Student: The target is a YCII-related domain-containing protein from Pseudomonadota, possibly just one domain of it: MFIISITYKVDLSLVEQHLEAHRTYLDKYYSNGIFVISGATKPRTGGTIIARASRRVIIEAIVKEDPFYKAGIADYSIVEFVPSKARVGLETLLEG

The starting antibody Fv, numbered sequentially along each chain, is: VH: QVQLKQSGAELMKPGASVKISCKATGYTYTLGSAEWVKQRPGHGLEWIGEINPSAGITNYNEKFKGKATLTADTSSNTAYMQLSSLTSEDSAVYYCARESPLRSGETLQYLMEFWGQGTSVTVSS VL: DIQLTQSPASLSASVGETVTITCRASGNIDGELAWYQQKQGKSPQLLVYNADTLLDGVPSRFSGSGSGTQYSLKINSLQPEDFGNYYCQHLYDLPFTFGGGTKLELK

Here is the predicted structure of the unmutated complex.
């Protein structure tokens, strides 16, 4: 299981120019089950994506597809963790 | 019960291409990659590469880049490997495998638990 | 690339004997090692993962151990069904290379 932290390097007005493309990218990875949940940080200095994959290298490749990454407007950090507990109804998250 | 069924044996001419299929039934691990392994007599097992079927992301052993091409069809739960520009060195049994998440203490790792029956490829001289 | 050196390449033993197969990595693999059994004409079967953890259904006479660069598979009290080929594989970094194999034959 992975925590992807996005930190903007540019003003929000420039971020918003890429936001529709970014949301389409997110929709792709929601539809294939890799992205679990995402949202803007508060204050809005970036975003967070919770993602599932069998290997870190898969997440690293997926991050490079983000329009924000391609435009060079954000920095990315990836924290991997091993899920040990999940709420009833979310047990599939224990698969990583 | 997980079963991996590979396509049948192939007798091929040098320079041709071949596409091997691997259909999974009963496989429910959406994050598990399909893995491909080559076995020639006297050469043991060689890891070719993997494909994440959900993302279409591939990782190849550098030795097999340009030789092998991995694809997947998620709607039919089928992985494919195409071998191009066949030579006698490509004559082997090719296995597909599917990963499952396995725990050991505080670790979780995807491992090649489920294997296909193998596909024999013979390239004539 | 991390290479795995497996030894011995072949081994003859009798039913009831105890054998040990070794796997040495060219760099640290942090316990991310699997062991497979392959009987003639069959697909490989996972036995041990994470160096020392048995897959469910594998007999307790099998045991894995090791850390860092050195690993072993031990088979206590060999049974007739244990003869075949054994391979180690690391899953630490790409590519996920295999050892050269050990053929275990009935003496």
């Amino acid at each position: 299981m992975f925590i992807i932290s996005i930190t903007y390097k540019v003003d929000l007005s420039l971020v918003e120019q890429h936001l529709e493309a970014h949301r389409t990218y997110l929709d792709k990875y929601y539809s294939n089950g890799i992205f679990v949940i995402s949202g803007a940080t508060k204050p809005r200095t970036g975003g967070t994506i919770i993602a599932r994959a069998s290997r870190r290298v898969i997440i690293e490749a997926i991050v490079k597809e983000d329009p924000f990454y391609k435009a060079g407007i954000a920095d990315y950090s990836i924290v991997e963790f091993v899920p040990s507990k999940a709420r009833v109804g979310l047990e599939t998250l224990l698969e990583g | 019960q997980v079963q991996l069924k590979q396509s049948g044996a192939e007798l091929m001419k040098p320079g041709a291409s071949v596409k091997i299929s691997c259909k999974a039934t009963g496989y429910t691990y959406t994050l598990g990659s399909a893995e491909w392994v080559k076995q020639r007599p006297g050469h043991g097992l060689e890891w070719i590469g993997e494909i994440n079927p959900s993302a279409g992301i591939t990782n190849y052993n550098e030795k097999f880049k340009g030789k092998a091409t991995l694809t997947a069809d998620t709607s039919s739960n089928t992985a494919y490997m195409q071998l191009s520009s066949l030579t006698s060195e490509d004559s082997a049994v090719y296995y597909c495998a599917r990963e499952s998440p396995l725990r050991s203490g505080e670790t979780l790792q995807y491992l090649m638990e489920f294997w296909g029956q193998g596909t024999s490829v013979t390239v004539s001289s | 690339d991390i290479q795995l050196t497996q030894s011995p390449a072949s081994l003859s033993a009798s039913v009831g004997e105890t054998v040990t197969i070794t796997c040495r990595a060219s760099g640290n693999i942090d316990g991310e090692l699997a062991w497979y059994q392959q009987k003639q004409g069959k697909s490989p079967q996972l036995l041990v993962y994470n160096a020392d953890t048995l897959l469910d259904g594998v007999p307790s006479r099998f045991s894995g151990s090791g850390s860092g660069t050195q690993y072993s598979l031990k088979i206590n009290s060999l049974q007739p069904e244990d003869f075949g080929n054994y391979y180690c594989q690391h899953l630490y970094d790409l590519p996920f290379t295999f050892g050269g194999g050990t053929k275990l034959e009935l003496k």

Tutor: All structures and binding effects here are a model's plausible guesses rather than measurements.

Student: What does the first trial, heavy-chain E99D with light-chain F96M, do?

Tutor: Predicted binding is about the same, so the starting design stays. The shorter acid in CDR-H3 still forms a salt bridge with target R55, and methionine in CDR-L3 rests against that arginine as phenylalanine does.

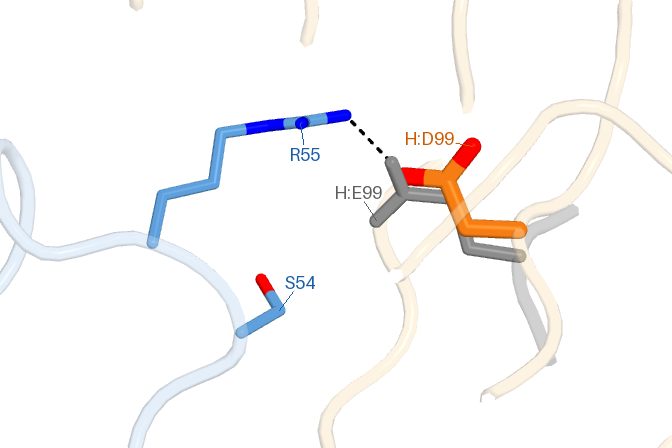
Heavy-chain E99D near target S54 and R55, with the old side chain gray, the new one orange and target residues blue. Throughout, dashed lines are the polar contacts of just the one model drawn; the text goes by what most predictions agree on, which may be fewer bonds.

Student: And light-chain G31N?

Tutor: The predicted effect is neutral, and the swap is dropped. Neither residue at this CDR-L1 position makes lasting contact with the target.

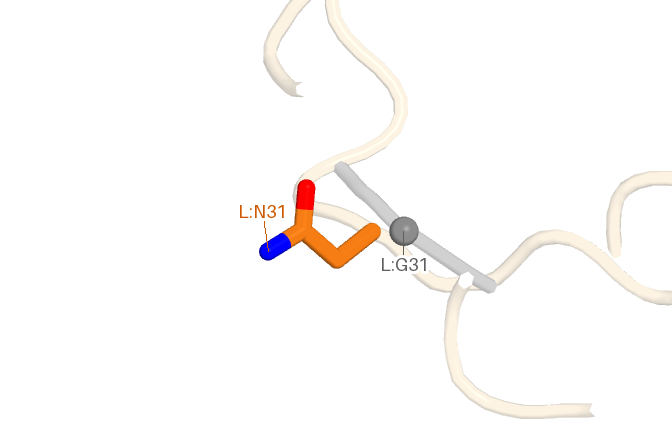
Light-chain G31N, with no target residue close enough to draw.

Student: What about heavy-chain E50F/N52L with light-chain T53N?

Tutor: This is expected to be a much stronger binder and becomes the best design so far. In CDR-H2, position 50 trades a salt bridge with target R55 for packing against target V57 and I58, while leucine replaces asparagine against I58. Heavy-chain E99 also gains a hydrogen bond to target S54. Covering a hydrophobic helix surface with nonpolar side chains probably helps, though the swaps aren't separated. Light-chain position 53 stays clear of the target.

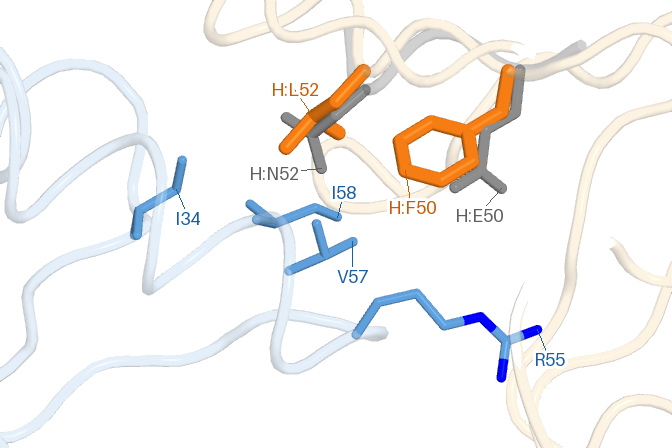
Heavy-chain E50F/N52L near target I34, R55, V57 and I58.

Student: How does heavy-chain N59D/R103E with light-chain L91I fare?

Tutor: Predicted binding is far weaker. Heavy-chain R103 in CDR-H3 donates hydrogen bonds to the backbone of target P83 and L94, which glutamate cannot do. Position 59 also loses its faint touch on target V57, while light-chain position 91 still grazes target R55. The lost arginine is a likely cause, but it isn't isolated here.

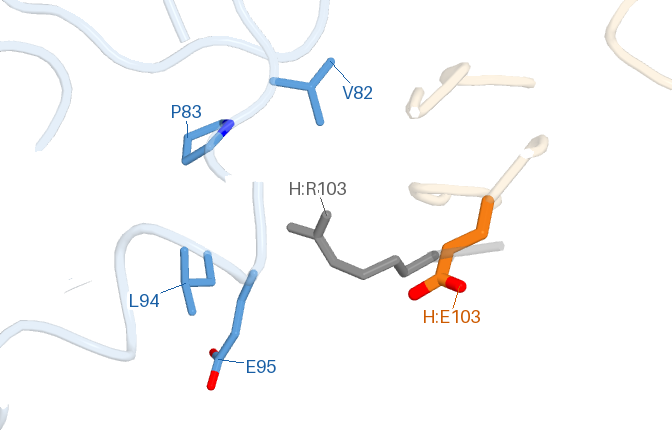
Heavy-chain R103E near target V82, P83, L94 and E95.

Student: Heavy-chain L31I/I57N?

Tutor: The predicted effect is negative. Isoleucine at 31, in CDR-H1, keeps leucine's contacts with target I34 and R52 and adds G33. But asparagine at 57, in CDR-H2, only skims target I58, A61 and I62, where isoleucine sits snugly. A polar group probably suits that patch poorly.

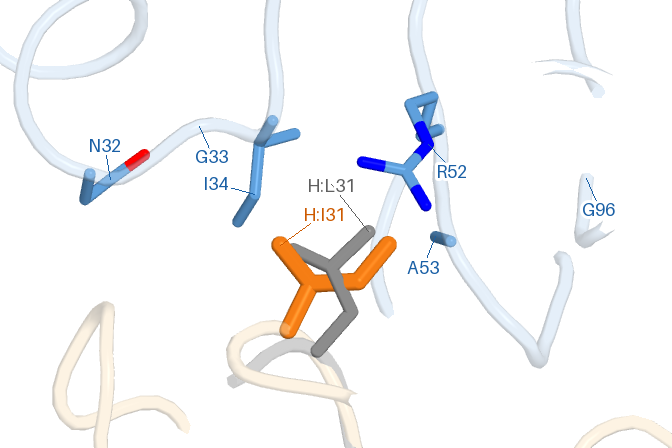
Heavy-chain L31I near target N32, G33, I34, R52, A53 and G96.

Student: What happens with heavy-chain F50E/I57V?

Tutor: It is expected to be a weaker binder. Glutamate restores the salt bridge with target R55 but gives up target V57 and I58. The smaller valine touches target Y29 and I62 instead of I58, A61 and I62. Heavy-chain L52 loses target I58 too, so the salt bridge apparently cannot make up for the lost packing.

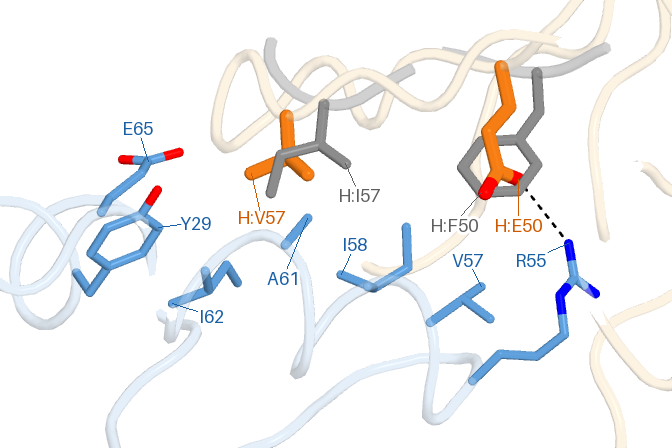
Heavy-chain F50E/I57V near target Y29, R55, V57, I58, A61, I62 and E65.

Student: And heavy-chain S33N alone?

Tutor: Predicted binding is stronger, making this the best design so far. Serine in CDR-H1 only brushes target S54 and I58, whereas the longer asparagine hydrogen-bonds to S54. That seems to outweigh the loss of a backbone hydrogen bond between heavy-chain S54 and target N32.

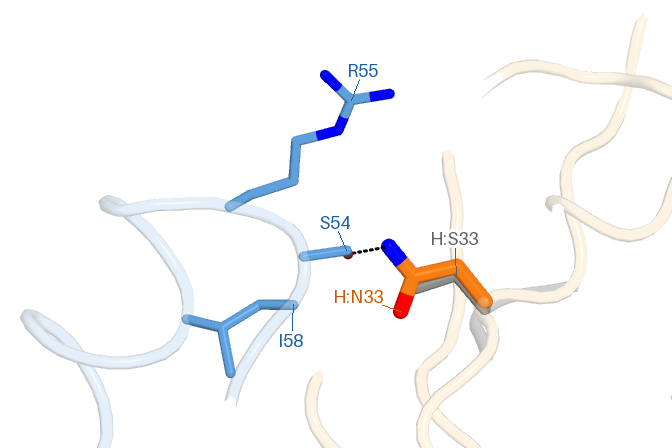
Heavy-chain S33N near target S54, R55 and I58.

Student: What does heavy-chain R103V do?

Tutor: The predicted effect is negative. Valine has no side-chain donor for the backbone of target P83 and L94, and makes no stable contact. Nearby heavy-chain T107 and L108 pick up packing on target V82 and E95, respectively, but apparently not enough to compensate.

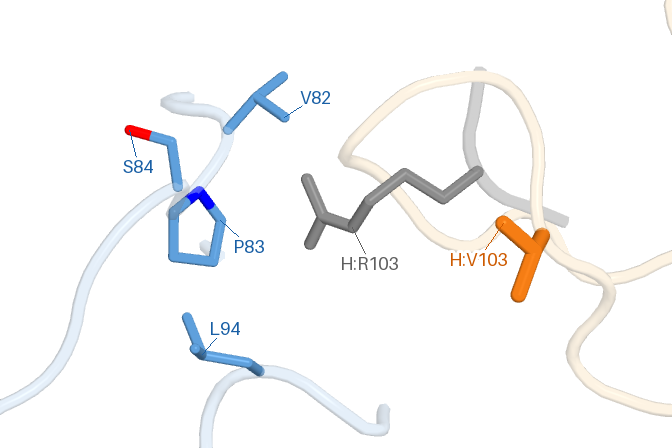
Heavy-chain R103V near target V82, P83, S84 and L94.

Student: How about heavy-chain Y110R?

Tutor: Predicted binding is much weaker. This CDR-H3 tyrosine lies against target S54 and G96, with a backbone hydrogen bond to R55. Arginine keeps the S54 contact and bonds to the backbone of target E95 and G96, yet heavy-chain F50 loses target R55 and heavy-chain P101 loses target E95. A flexible, charged chain may be a poor substitute for a flat ring here.

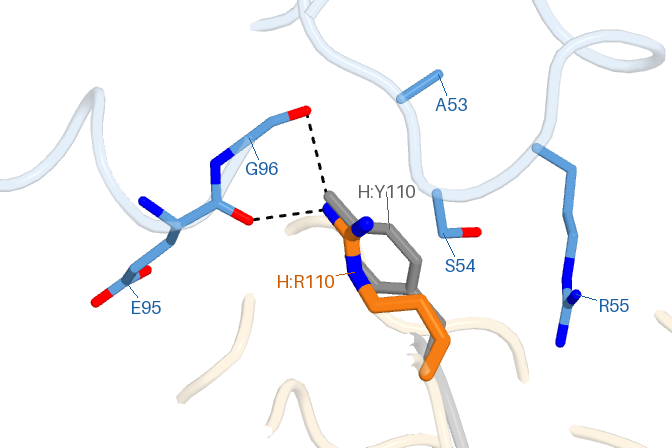
Heavy-chain Y110R near target A53, S54, R55, E95 and G96.

Student: Heavy-chain N33G?

Tutor: That is expected to be a far weaker binder. Without a side chain, position 33 loses its hydrogen bond to target S54, and heavy-chain E99 loses its own as well. Heavy-chain E35 gains a salt bridge with target R55, but the polar network around target S54 seems to matter more.

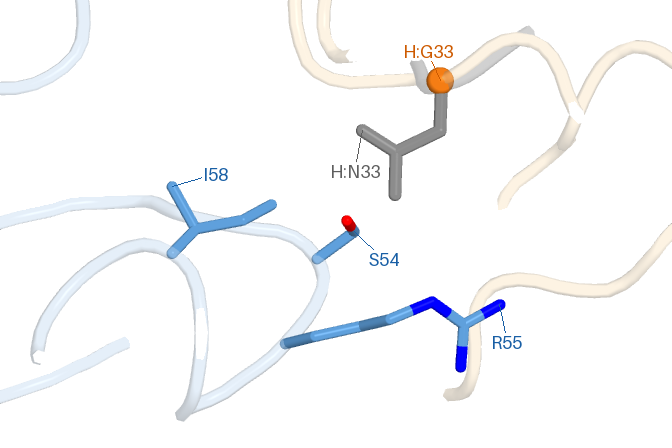
Heavy-chain N33G near target S54, R55 and I58.

Student: What about heavy-chain F50H?

Tutor: The predicted effect is strongly negative. Phenylalanine spans target R55, V57 and I58, while the smaller, more polar histidine retains only I58. This lone swap suggests that the site needs broad hydrophobic coverage, which not every ring supplies.

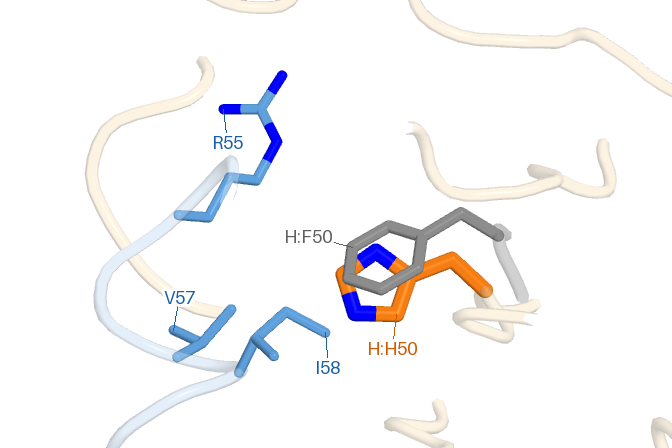
Heavy-chain F50H near target R55, V57 and I58.

Student: And heavy-chain S54V with light-chain F96L?

Tutor: Predicted binding is stronger, and both swaps join the best design so far. Valine in CDR-H2 packs against target N32, which serine hardly reaches. Leucine only grazes target R55, and light-chain L94 now leans on it instead. Heavy-chain F50, E99 and Y110 lose their contacts with target R55, including a salt bridge. Valine's closer fit may explain the gain, but neither swap is tested alone.

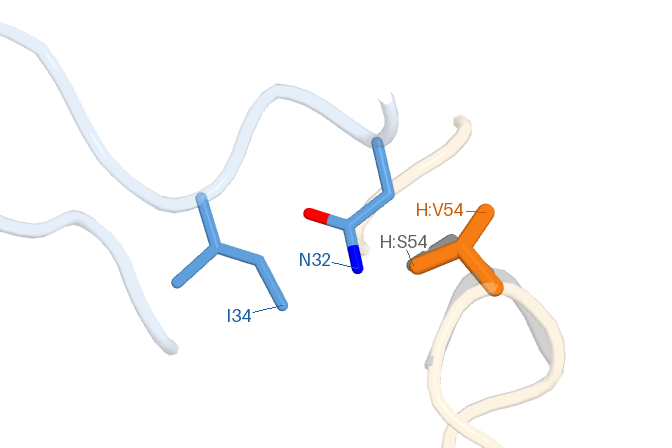
Heavy-chain S54V near target N32 and I34.

Student: How does heavy-chain Y110Q do?

Tutor: It is expected to be a weaker binder. Glutamine holds on to target S54 but not G96, and heavy-chain E106 loses a hydrogen bond to target S84. As with arginine, the ring's broad face is probably missed.

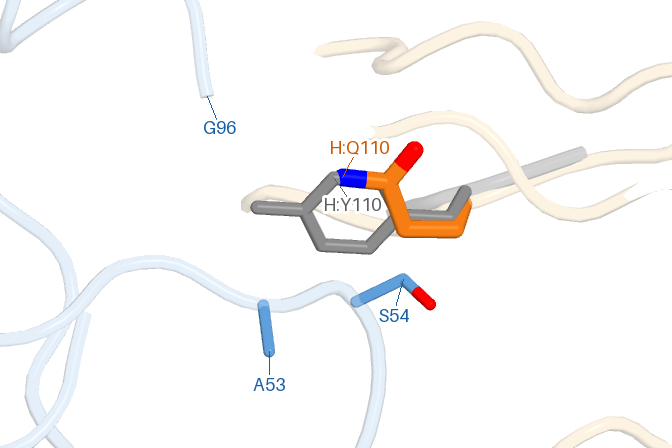
Heavy-chain Y110Q near target A53, S54 and G96.

Student: Heavy-chain F50W/R103W/Y110H?

Tutor: Predicted binding is far weaker. Tryptophan at 50 still covers target V57 and I58. At 103 it rests on target V82, losing arginine's backbone bonds. Histidine forms hydrogen bonds with target S54 and R55 but loses G96. The changes at 103 and 110 fit earlier losses, so tryptophan at 50 cannot be judged separately.

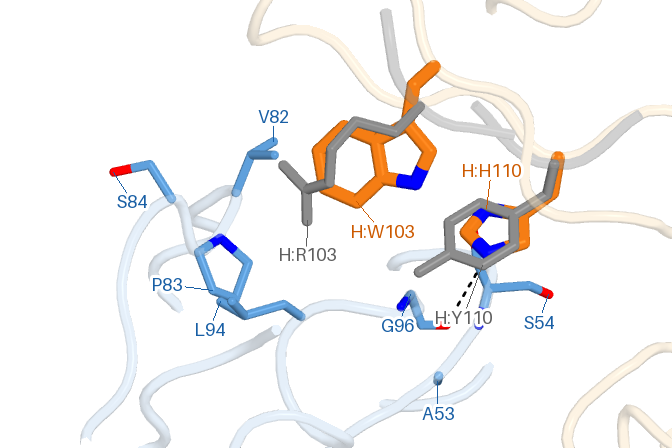
Heavy-chain R103W/Y110H near target A53, S54, V82, P83, S84, L94 and G96.

Student: What of heavy-chain I57W/Y110L with light-chain L96E?

Tutor: The predicted effect is large and negative. Bulky tryptophan keeps target A61 but loses I58 and I62, and leucine keeps target S54 but loses G96. The new glutamate forms a salt bridge with target R55, as do heavy-chain E35 and E99. Again, charge pairing does not seem to replace close packing.

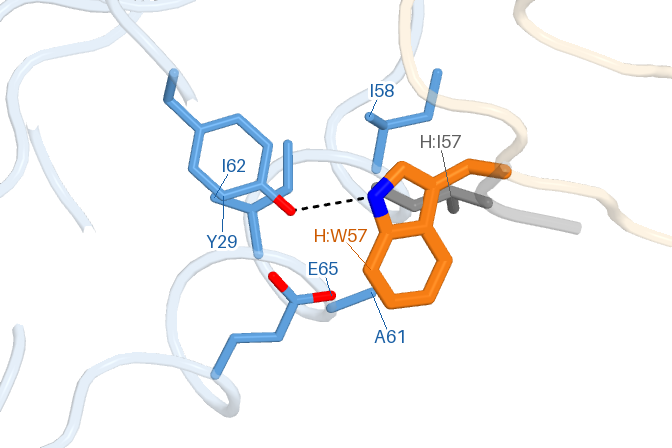
Heavy-chain I57W near target Y29, I58, A61, I62 and E65.

Student: And light-chain L91Y?

Tutor: Predicted binding is essentially unchanged, so the swap is not kept. Both side chains at this CDR-L3 position only brush target R55. The bond from heavy-chain E106 to target S84 disappears, suggesting that it is dispensable.

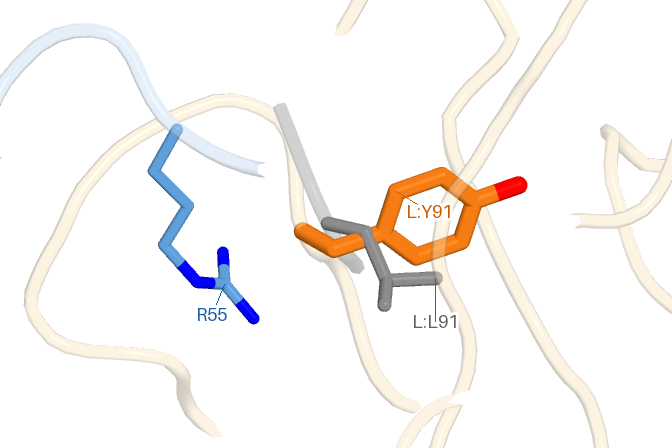
Light-chain L91Y near target R55.

Student: What about heavy-chain R103W with light-chain L96W?

Tutor: This is expected to be a weaker binder. Tryptophan at 103 only skims target V82, L94 and E95, without arginine's hydrogen bonds. The light-chain tryptophan presses on target R55, while light-chain L94 loses that contact. Losing heavy-chain R103 is the likelier cause, given the result with valine.

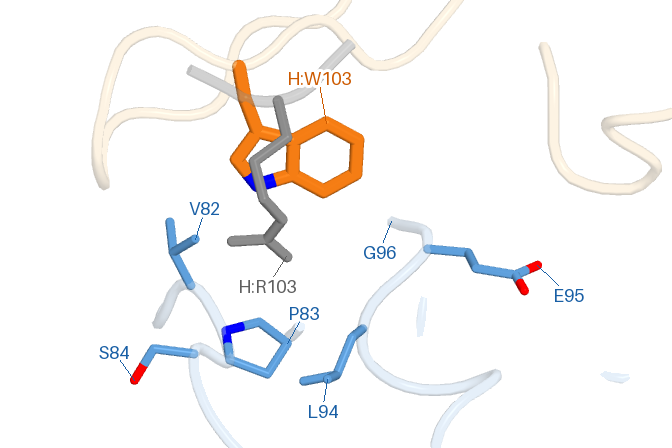
Heavy-chain R103W near target V82, P83, S84, L94, E95 and G96.

Student: Which design comes out best overall?

Tutor: The one with heavy-chain S33N/E50F/N52L/S54V and light-chain T53N/F96L, whose predicted binding is far stronger than at the start: VH: QVQLKQSGAELMKPGASVKISCKATGYTYTLGNAEWVKQRPGHGLEWIGFILPVAGITNYNEKFKGKATLTADTSSNTAYMQLSSLTSEDSAVYYCARESPLRSGETLQYLMEFWGQGTSVTVSS VL: DIQLTQSPASLSASVGETVTITCRASGNIDGELAWYQQKQGKSPQLLVYNADNLLDGVPSRFSGSGSGTQYSLKINSLQPEDFGNYYCQHLYDLPLTFGGGTKLELK

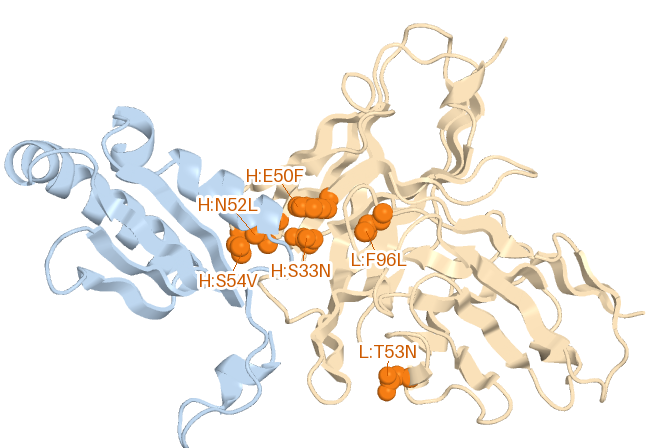
The final complex, with the target pale blue, the binder pale orange and side chains that differ from the start as orange spheres.

Student: So what does this target want from a binder?

Tutor: The predictions favor hydrophobic cover for target V57, I58, A61 and I62, supplied by heavy-chain F50, L52 and I57. Heavy-chain V54 against target N32 may add to it. They also favor heavy-chain N33 hydrogen-bonding to target S54, heavy-chain R103 reaching the backbone of target P83 and L94, and the ring of heavy-chain Y110 against target S54 and G96.

They disfavor polar residues on the hydrophobic patch, glycine at heavy-chain 33, every replacement tried at heavy-chain 103 and 110, and giving up packing for salt bridges with target R55.